Sequential edits to a helical minibinder against a bacterial protein arginine phosphatase

The target was the low molecular weight protein arginine phosphatase from Bacillota, an enzyme that removes phosphate from arginine side chains in proteins. The starting design was an 89-residue helical minibinder. No binding was measured at any stage; the structures and the effects described here are both outputs of a structure prediction model.

Target sequence: MEEVLNILFVCTGNTCRSVMAQGLFEKMWNEFPEKKIDIKAYSAGVGAVEGINASEEALEILRNEGIDLSHHRSSKVTKELVEKAHYIFTMTRIHKDILLSLYPEAREKIRLFPEYAGMNGREISDPYGRGLENYRLIAGEIKEALKEIMARLNIVGNKDKMLE

Starting binder sequence: MSLKEEAESLFKQIMKNRGKNYYDFAEILTAFKTAPDPEEYEAYFEALLIYLKRMAEEAEDTDEEFKEKVKDFMALLMELYKEKKEKQQ

Predicted structure:
Amino acid sequence: MEEVLNILFVCTGNTCRSVMAQGLFEKMWNEFPEKKIDIKAYSAGVGAVEGINASEEALEILRNEGIDLSHHRSSKVTKELVEKAHYIFTMTRIHKDILLSLYPEAREKIRLFPEYAGMNGREISDPYGRGLENYRLIAGEIKEALKEIMARLNIVGNKDKMLE
Amino acid sequence: MSLKEEAESLFKQIMKNRGKNYYDFAEILTAFKTAPDPEEYEAYFEALLIYLKRMAEEAEDTDEEFKEKVKDFMALLMELYKEKKEKQQ
């Protein structure tokens, strides 16, 4: 697999939802059967302060999944990340609208994460300040969406080979 | 009361009426207030306005007090934007 599909998860601060999405994706994709493509996940925030740790609640959720992102430092969305990404998955509509304003040339790759997963009318709400149980609920929603996204993205690579 | 204090107060009233679903909005409003780069704060401003318009459109016809608060907040947000642009010049 010479070509890598780059996906970027985006929330506001890059300390909670997008970090959980990146970590959960990496684990679940590693375990995904019969991969047809190679996929690499990144995360960033539209209003991030650079170099902030992931929230303790997000790190706890990830540790319970066997994922250690204690070294994660928040990153702001940059033109370089947007150009590198083949798909950009935003947690909410306001994140999508911000990216469309900043990077209108990338409109075709900017997608509302739950919508791309077939969860129409939904957003991945900010769990901040509502306790660890709310983080667990949001992580469950992220996992649900990731399952659909992985299956869909794997088909894209498979379709390309069949059409050759 | 300053424009920023009025905006914060009205935002809290809106949050109180709509629960916790607006925490992203609060973070993006903060990012708008603190961002020095016009490309960034203009993007935040536009997105906040679009979001507020949706909130007003999705509110029940009988919730006139909420719709008025959203309109007042949009006006304050526009004044904050004008103030921010003037400080750049």

The starting design was modelled with its helices 2 and 3 against the target. On helix 2, binder Asp24 paired with target Arg17 and hydrogen-bonded to target Thr12, although it also lay near the like-charged target Asp126. Binder Glu27 rested on Thr12, and binder Ile28 on target Ile94 and Ile98. On helix 3, binder Glu40 formed a salt bridge with target Lys76, and binder Ala43 lay against target Leu102. Binder Tyr44 hydrogen-bonded to the backbone of target Val46, and binder Glu46 to target Ser101. Binder Ala47 packed against target Asp97 and Ile98, Tyr51 against Ile94, and Arg54 paired with Asp97. Each mutant below was compared with the baseline, the best design up to that point.

The first mutant was p.Glu27Met + p.Glu40Asp, with one edit on each of helices 2 and 3. The pair was predicted to leave the complex with the target essentially unchanged. Met27 still covered target Thr12, as Glu27 had. Asp40 lost the salt bridge to target Lys76 and only grazed Leu102, probably because its side chain is shorter than that of glutamate. The separate effects could not be told apart, and the baseline was retained.

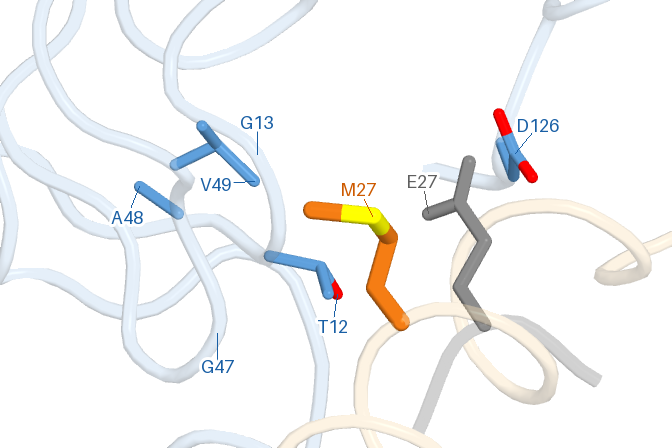
Close-up of p.Glu27Met, with the old side chain in gray, the new one in orange and target residues, including Thr12, Gly13 and Asp126, in blue. Dashes in these pictures mark polar contacts in a single prediction; the discussion ignores those that don't recur across predictions.

The next mutant was p.Met55Ile, on helix 3. Predicted affinity for this variant went up. Neither Met55 nor Ile55 held a steady contact with the target. Binder Ile50, on the same helix, gained packing against target Asp97, but the contacts do not show how the edit brought this about. Ile55 was carried into the baseline.

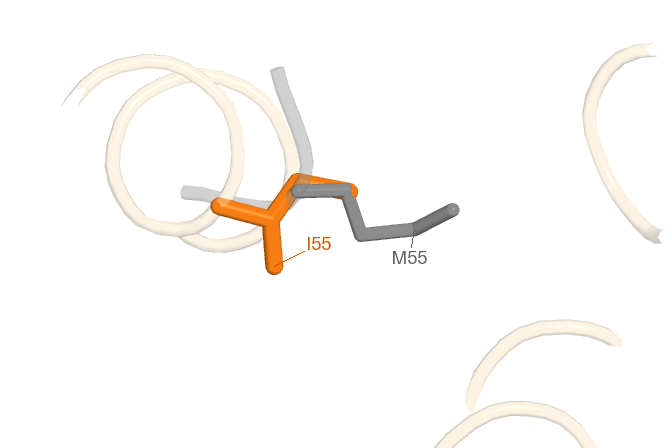
Close-up of p.Met55Ile, with no target residue near enough to be drawn.

The mutant p.Asp24Lys + p.Ala43Gln changed one residue on each interface helix. In silico, the pair should lower affinity for the target by a large margin. In the baseline, Asp24 paired with target Arg17 and Ala43 packed on Leu102; for the mutant, the model gave no placement firm enough to read contacts from. Lysine would put a positive charge where Asp24 had met that of Arg17, a likely source of repulsion, but the share due to Gln43 is unknown. Neither edit was kept.

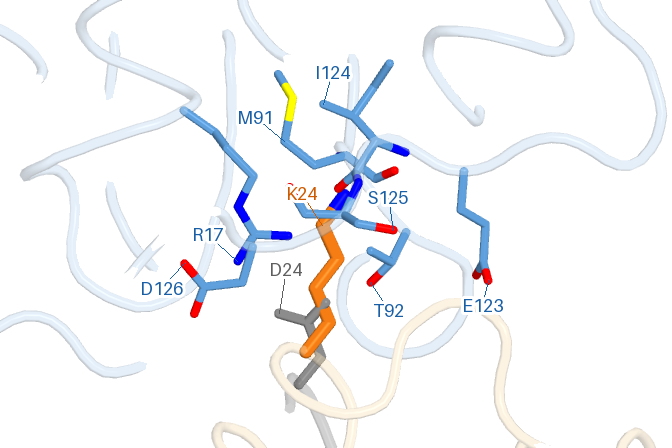
Close-up of p.Asp24Lys laid onto the earlier design's pose, with target residues including Arg17, Glu123 and Asp126.

The mutant p.Ala47Val enlarged a small side chain on helix 3. With this edit, the binder was expected to bind the target far worse. Val47 still packed on target Asp97 and Ile98, as Ala47 had. Binder Phe25 gained packing on Ile94 and Glu27 a hydrogen bond to Thr12, while Ile50 lost its contact with Asp97. The contacts alone do not account for so large a drop; the extra bulk may have fitted poorly. Ala47 stayed in the baseline.

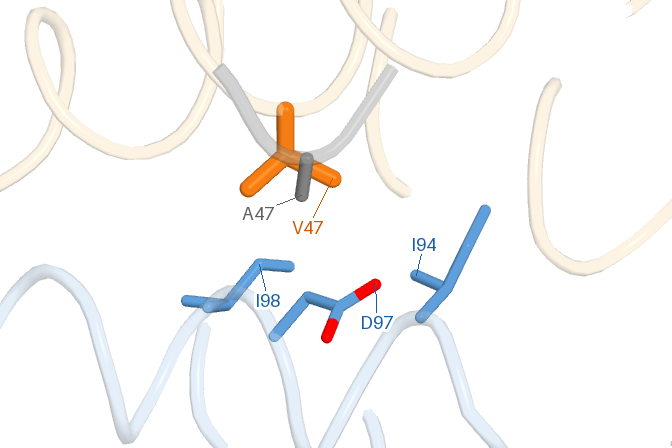
Close-up of p.Ala47Val, with target residues Ile94, Asp97 and Ile98.

The mutant p.Ala43Met placed a longer side chain on helix 3. It was predicted to destabilize the complex with the target strongly. Met43 kept the contact with target Leu102, but the binder shifted. Binder Ile28 left Ile94 and Ile98 for Thr12, and Tyr44 exchanged its hydrogen bond to the backbone of Val46 for packing on Gly47. Ile50 now met Ile98. The larger side chain probably needed room that the original pose did not offer. The baseline did not change.

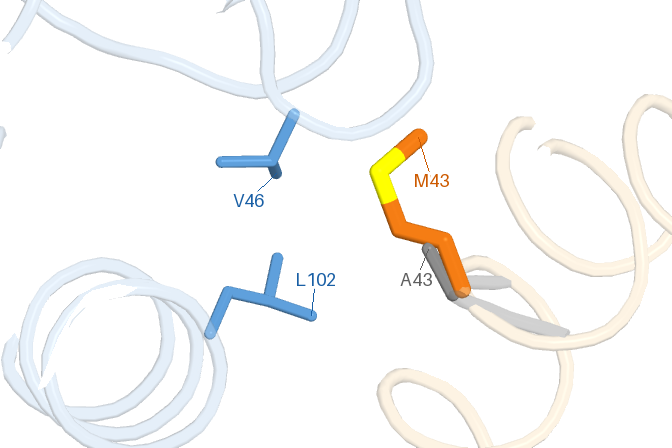
Close-up of p.Ala43Met, with the old binder laid onto the new pose and target residues Val46 and Leu102.

The mutant p.Ala43Phe put an aromatic ring at the same position. Predicted affinity for this variant went down, again by a large margin. Phe43 touched both Val46 and Leu102 of the target, more than Ala43 had, yet the binder moved once more. Ile28 again gave up Ile94 and Ile98 for Thr12, and Tyr23 lost its packing on target Arg130. Tyr44 packed on Gly47 and hydrogen-bonded to the backbone of Ala48. As with methionine, size is the likely difficulty. Ala43 was retained.

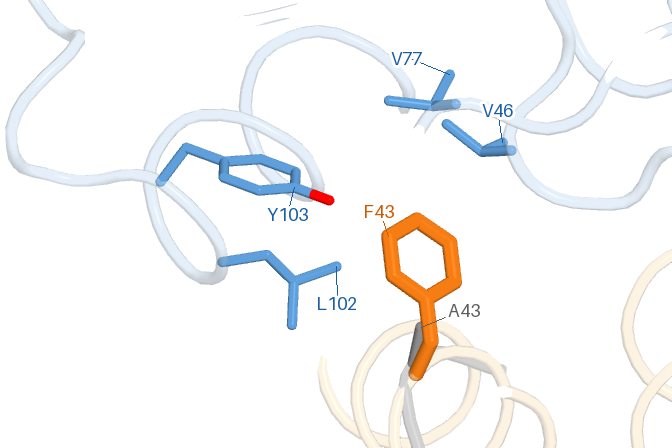
Close-up of p.Ala43Phe, with the old binder laid onto the new pose and target residues Val46, Val77, Leu102 and Tyr103.

The mutant p.Asp24Leu + p.Glu46Trp replaced two acidic residues, on helices 2 and 3, with hydrophobic ones. In silico, the pair should lower affinity for the target severely. Asp24 had paired with target Arg17, and Glu46 had hydrogen-bonded to Ser101. The mutant's placement was too uncertain for new contacts to be assigned. Neither new side chain can form a salt bridge with Arg17, which may have contributed, but the two edits were not separated. Both were dropped.

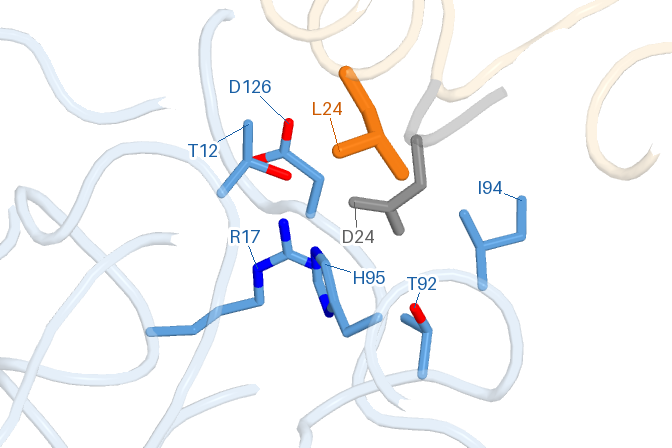
Close-up of p.Asp24Leu, with target residues including Thr12, Arg17, His95 and Asp126.

The mutant p.Asp24Phe + p.Phe25Asn altered two neighbours on helix 2. If these edits were made, the binder was predicted to bind the target much worse. Asp24 had held the salt bridge with target Arg17, whereas Phe25 had only brushed Ile94. Once more the model did not settle on a reliable pose. Phenylalanine, like leucine, carries no charge to offer Arg17, although the effect of Asn25 cannot be excluded. The baseline stood.

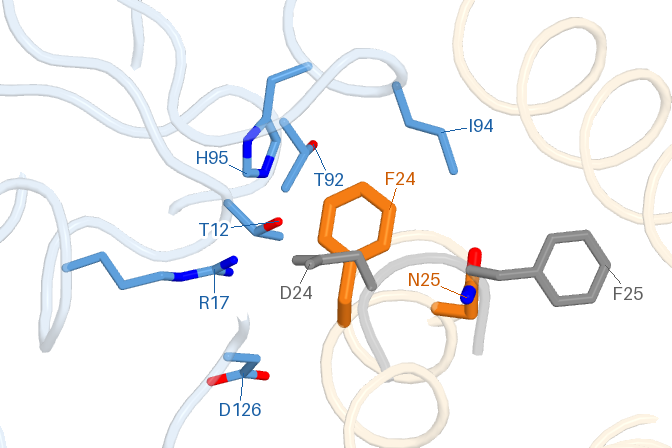
Close-up of p.Asp24Phe + p.Phe25Asn, with target residues including Thr12, Arg17, Ile94 and Asp126.

The mutant p.Lys20Glu + p.Glu39Lys reversed two charges, one in the loop before helix 2 and one on helix 3. The pair was predicted to stabilize the complex with the target. Lys20 had lain loosely near target Ser125, and Glu20 made no steady contact. Glu39 had scarcely met Leu102, whereas Lys39 packed on it, perhaps through the longer hydrocarbon part of its side chain. Binder Ile28 also gained Thr12. Both edits entered the baseline, without evidence of which mattered more.

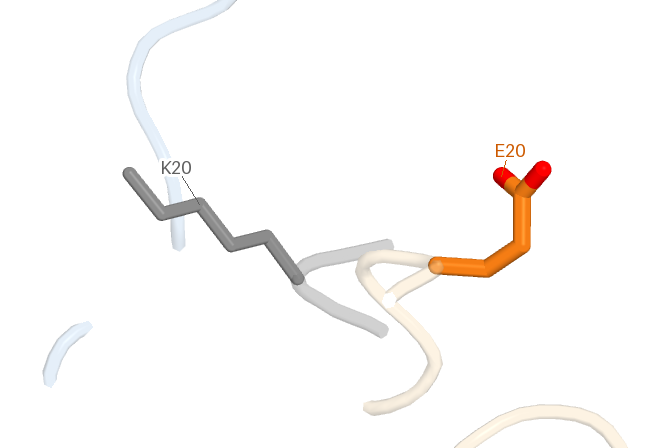
Close-up of p.Lys20Glu, with the old binder laid onto the new pose and no target residue near enough to be drawn.

The mutant p.Gly19Pro changed the same loop. Predicted affinity for this variant stayed about the same. Gly19 had made no steady contact, and Pro19 came only marginally close to target Arg130. Nearby, binder Tyr23 moved its packing from Arg130 to Tyr128, an exchange consistent with little net change. Gly19 remained in the baseline.

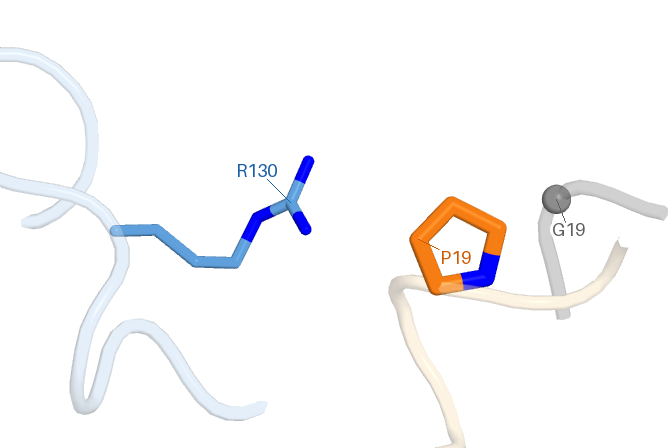
Close-up of p.Gly19Pro, with the old binder laid onto the new pose and target residue Arg130.

The mutant p.Asn21Arg + p.Ala47Val combined a loop edit with valine on helix 3. In silico, the pair should lower affinity for the target greatly. Neither Asn21 nor Arg21 held a steady contact. Val47 kept Asp97 and Ile98 and added Ile94; Glu27 gained a hydrogen bond to Thr12 and Tyr51 one to Asp97, while Ile50 lost Asp97. These gains do not explain the decline. Valine alone had fared just as poorly, so its bulk is again a plausible cause. Neither edit was adopted.

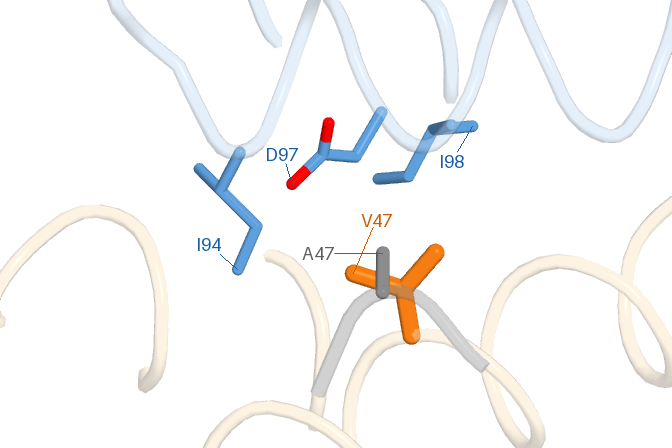
Close-up of p.Ala47Val in the double mutant, with target residues Ile94, Asp97 and Ile98.

The mutant p.Asn17Ala + p.Glu27Met changed helix 1 and helix 2. With both edits, the binder was predicted to bind the target better. Position 17 had no steady contact before or after. Glu27 had packed on Thr12 while lying near the like-charged target Asp126; Met27 packed on Thr12 and Gly13, and removing that negative charge may have helped. The backbones of binder Gly19 and Glu20 gained hydrogen bonds to Arg130, and the Asn21 side chain gained one to the backbone of Asp126. Against this, Tyr23 lost packing on Asp126 and Arg130, and Asp24 lost a hydrogen bond to His95. Both edits were carried forward together, their individual shares unresolved.

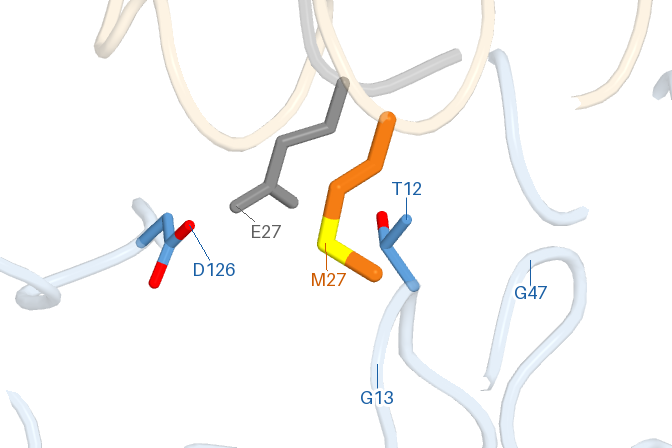
Close-up of p.Glu27Met, with target residues Thr12, Gly13, Gly47 and Asp126.

The mutant p.Glu40Asp + p.Tyr51His changed two helix 3 positions. The pair was predicted to destabilize the complex with the target strongly. Asp40 lost the salt bridge with target Lys76, plausibly for want of length. His51 packed on Ile94, which Tyr51 had barely reached. Binder Arg54 gained a salt bridge with Asp97 and Glu58 one with Arg93, but the backbone hydrogen bonds from Gly19 and Glu20 to Arg130 disappeared, as did that from the Asn21 side chain to the backbone of Tyr128. The baseline was left as it was.

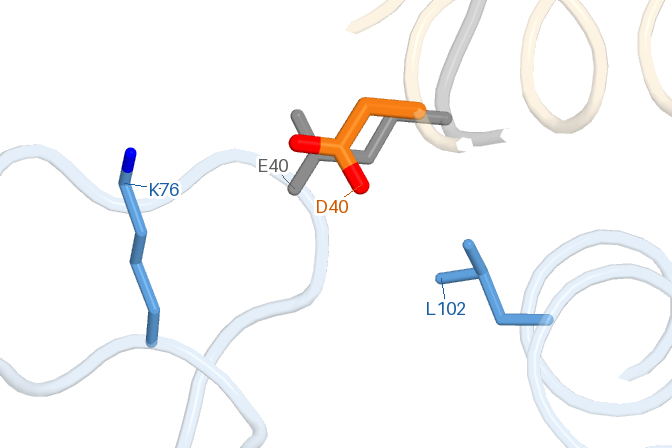
Close-up of p.Glu40Asp, with target residues Lys76 and Leu102.

The mutant p.Ile50Lys + p.Tyr51His changed adjacent helix 3 residues. Predicted affinity for this variant went down. Lys50 kept the packing on target Asp97 and added a salt bridge, as its positive charge allows, and His51 packed on Ile94. The Asp24 backbone gained a hydrogen bond to Asp126. However, the Glu20 backbone lost its bond to Arg130, and Glu46 lost its bond to Ser101, which may have offset the gains. Ile50 and Tyr51 were retained.

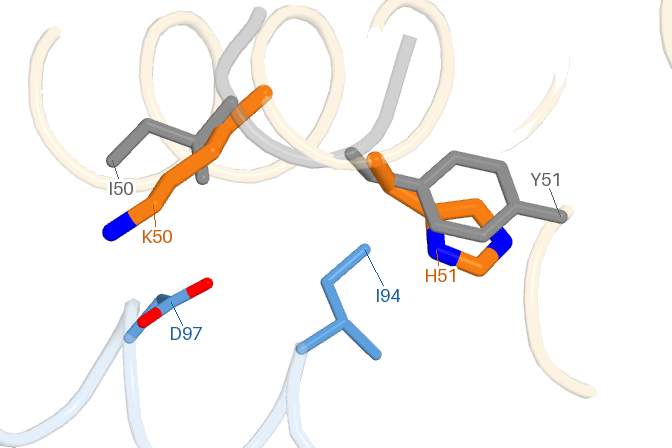
Close-up of p.Ile50Lys + p.Tyr51His, with target residues Ile94 and Asp97.

The mutant p.Tyr51His tested histidine by itself. In silico, this edit should lower affinity for the target. His51 again packed on Ile94 more fully than Tyr51 had, the Asp24 backbone hydrogen-bonded to Asp126, and Arg54 paired with Asp97. The visible contacts therefore improved while the prediction worsened, and they offer no explanation. Tyr51 was kept.

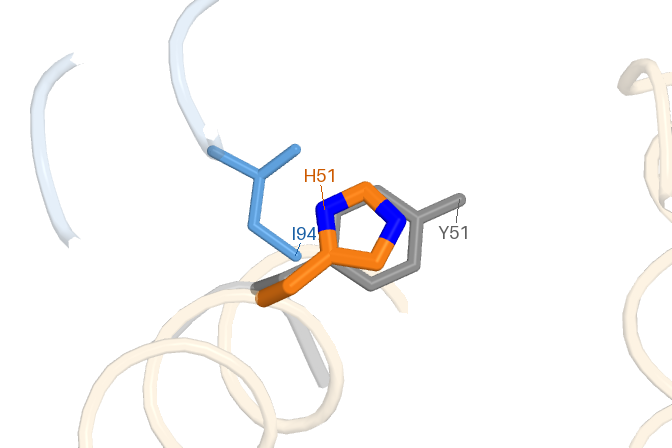
Close-up of p.Tyr51His, with target residue Ile94.

The best design overall was thus the baseline carrying p.Asn17Ala, p.Lys20Glu, p.Glu27Met, p.Glu39Lys and p.Met55Ile. It was predicted to bind far better than the starting design, with a confidently modelled interface.

Final binder sequence: MSLKEEAESLFKQIMKARGENYYDFAMILTAFKTAPDPKEYEAYFEALLIYLKRIAEEAEDTDEEFKEKVKDFMALLMELYKEKKEKQQ

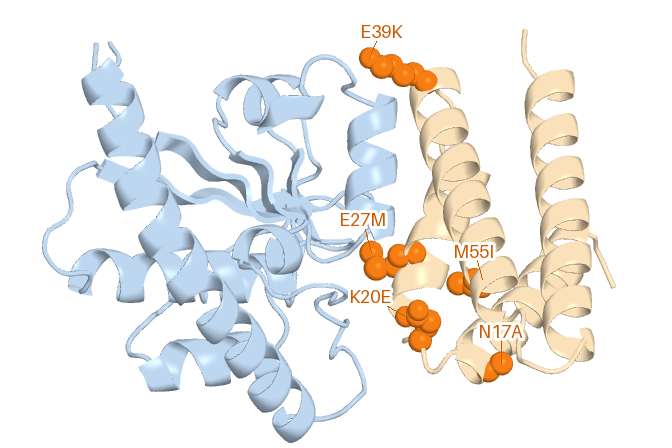
The whole final complex, with the target in pale blue, the binder in pale orange and the side chains that differ from the start shown as orange spheres.

For this target, the predictions favor an acidic residue at binder position 24, facing target Arg17 and Thr12. Lysine, leucine and phenylalanine there all coincided with large losses, though always alongside a second edit. Positions 43 and 47, against Leu102 and against Asp97 and Ile98, favor alanine: methionine or phenylalanine at 43 and valine at 47 each fared far worse alone, even with contacts preserved. Position 27 accepts methionine over Thr12 and Gly13, and the gain seen with Ala17 makes an uncharged side chain near Asp126 attractive, if not proven. At position 40, glutamate appears better suited than aspartate to reach Lys76; aspartate was level in one pair and far worse in another, where histidine at 51 accounted for at least part of the loss. Lysine at 39 suits Leu102, with its benefit shared with Glu20, and isoleucine at 55 is favored without a contact to explain it. Tyrosine is preferred to histidine at 51. The final model also relies on the loop at 19 to 21 near Arg130, and on Tyr44 and Glu46 for hydrogen bonds to the Val46 backbone and Ser101. The predictions advise against bulk at the two alanines, against losing the acidic group at 24, and against judging an edit by added contacts alone.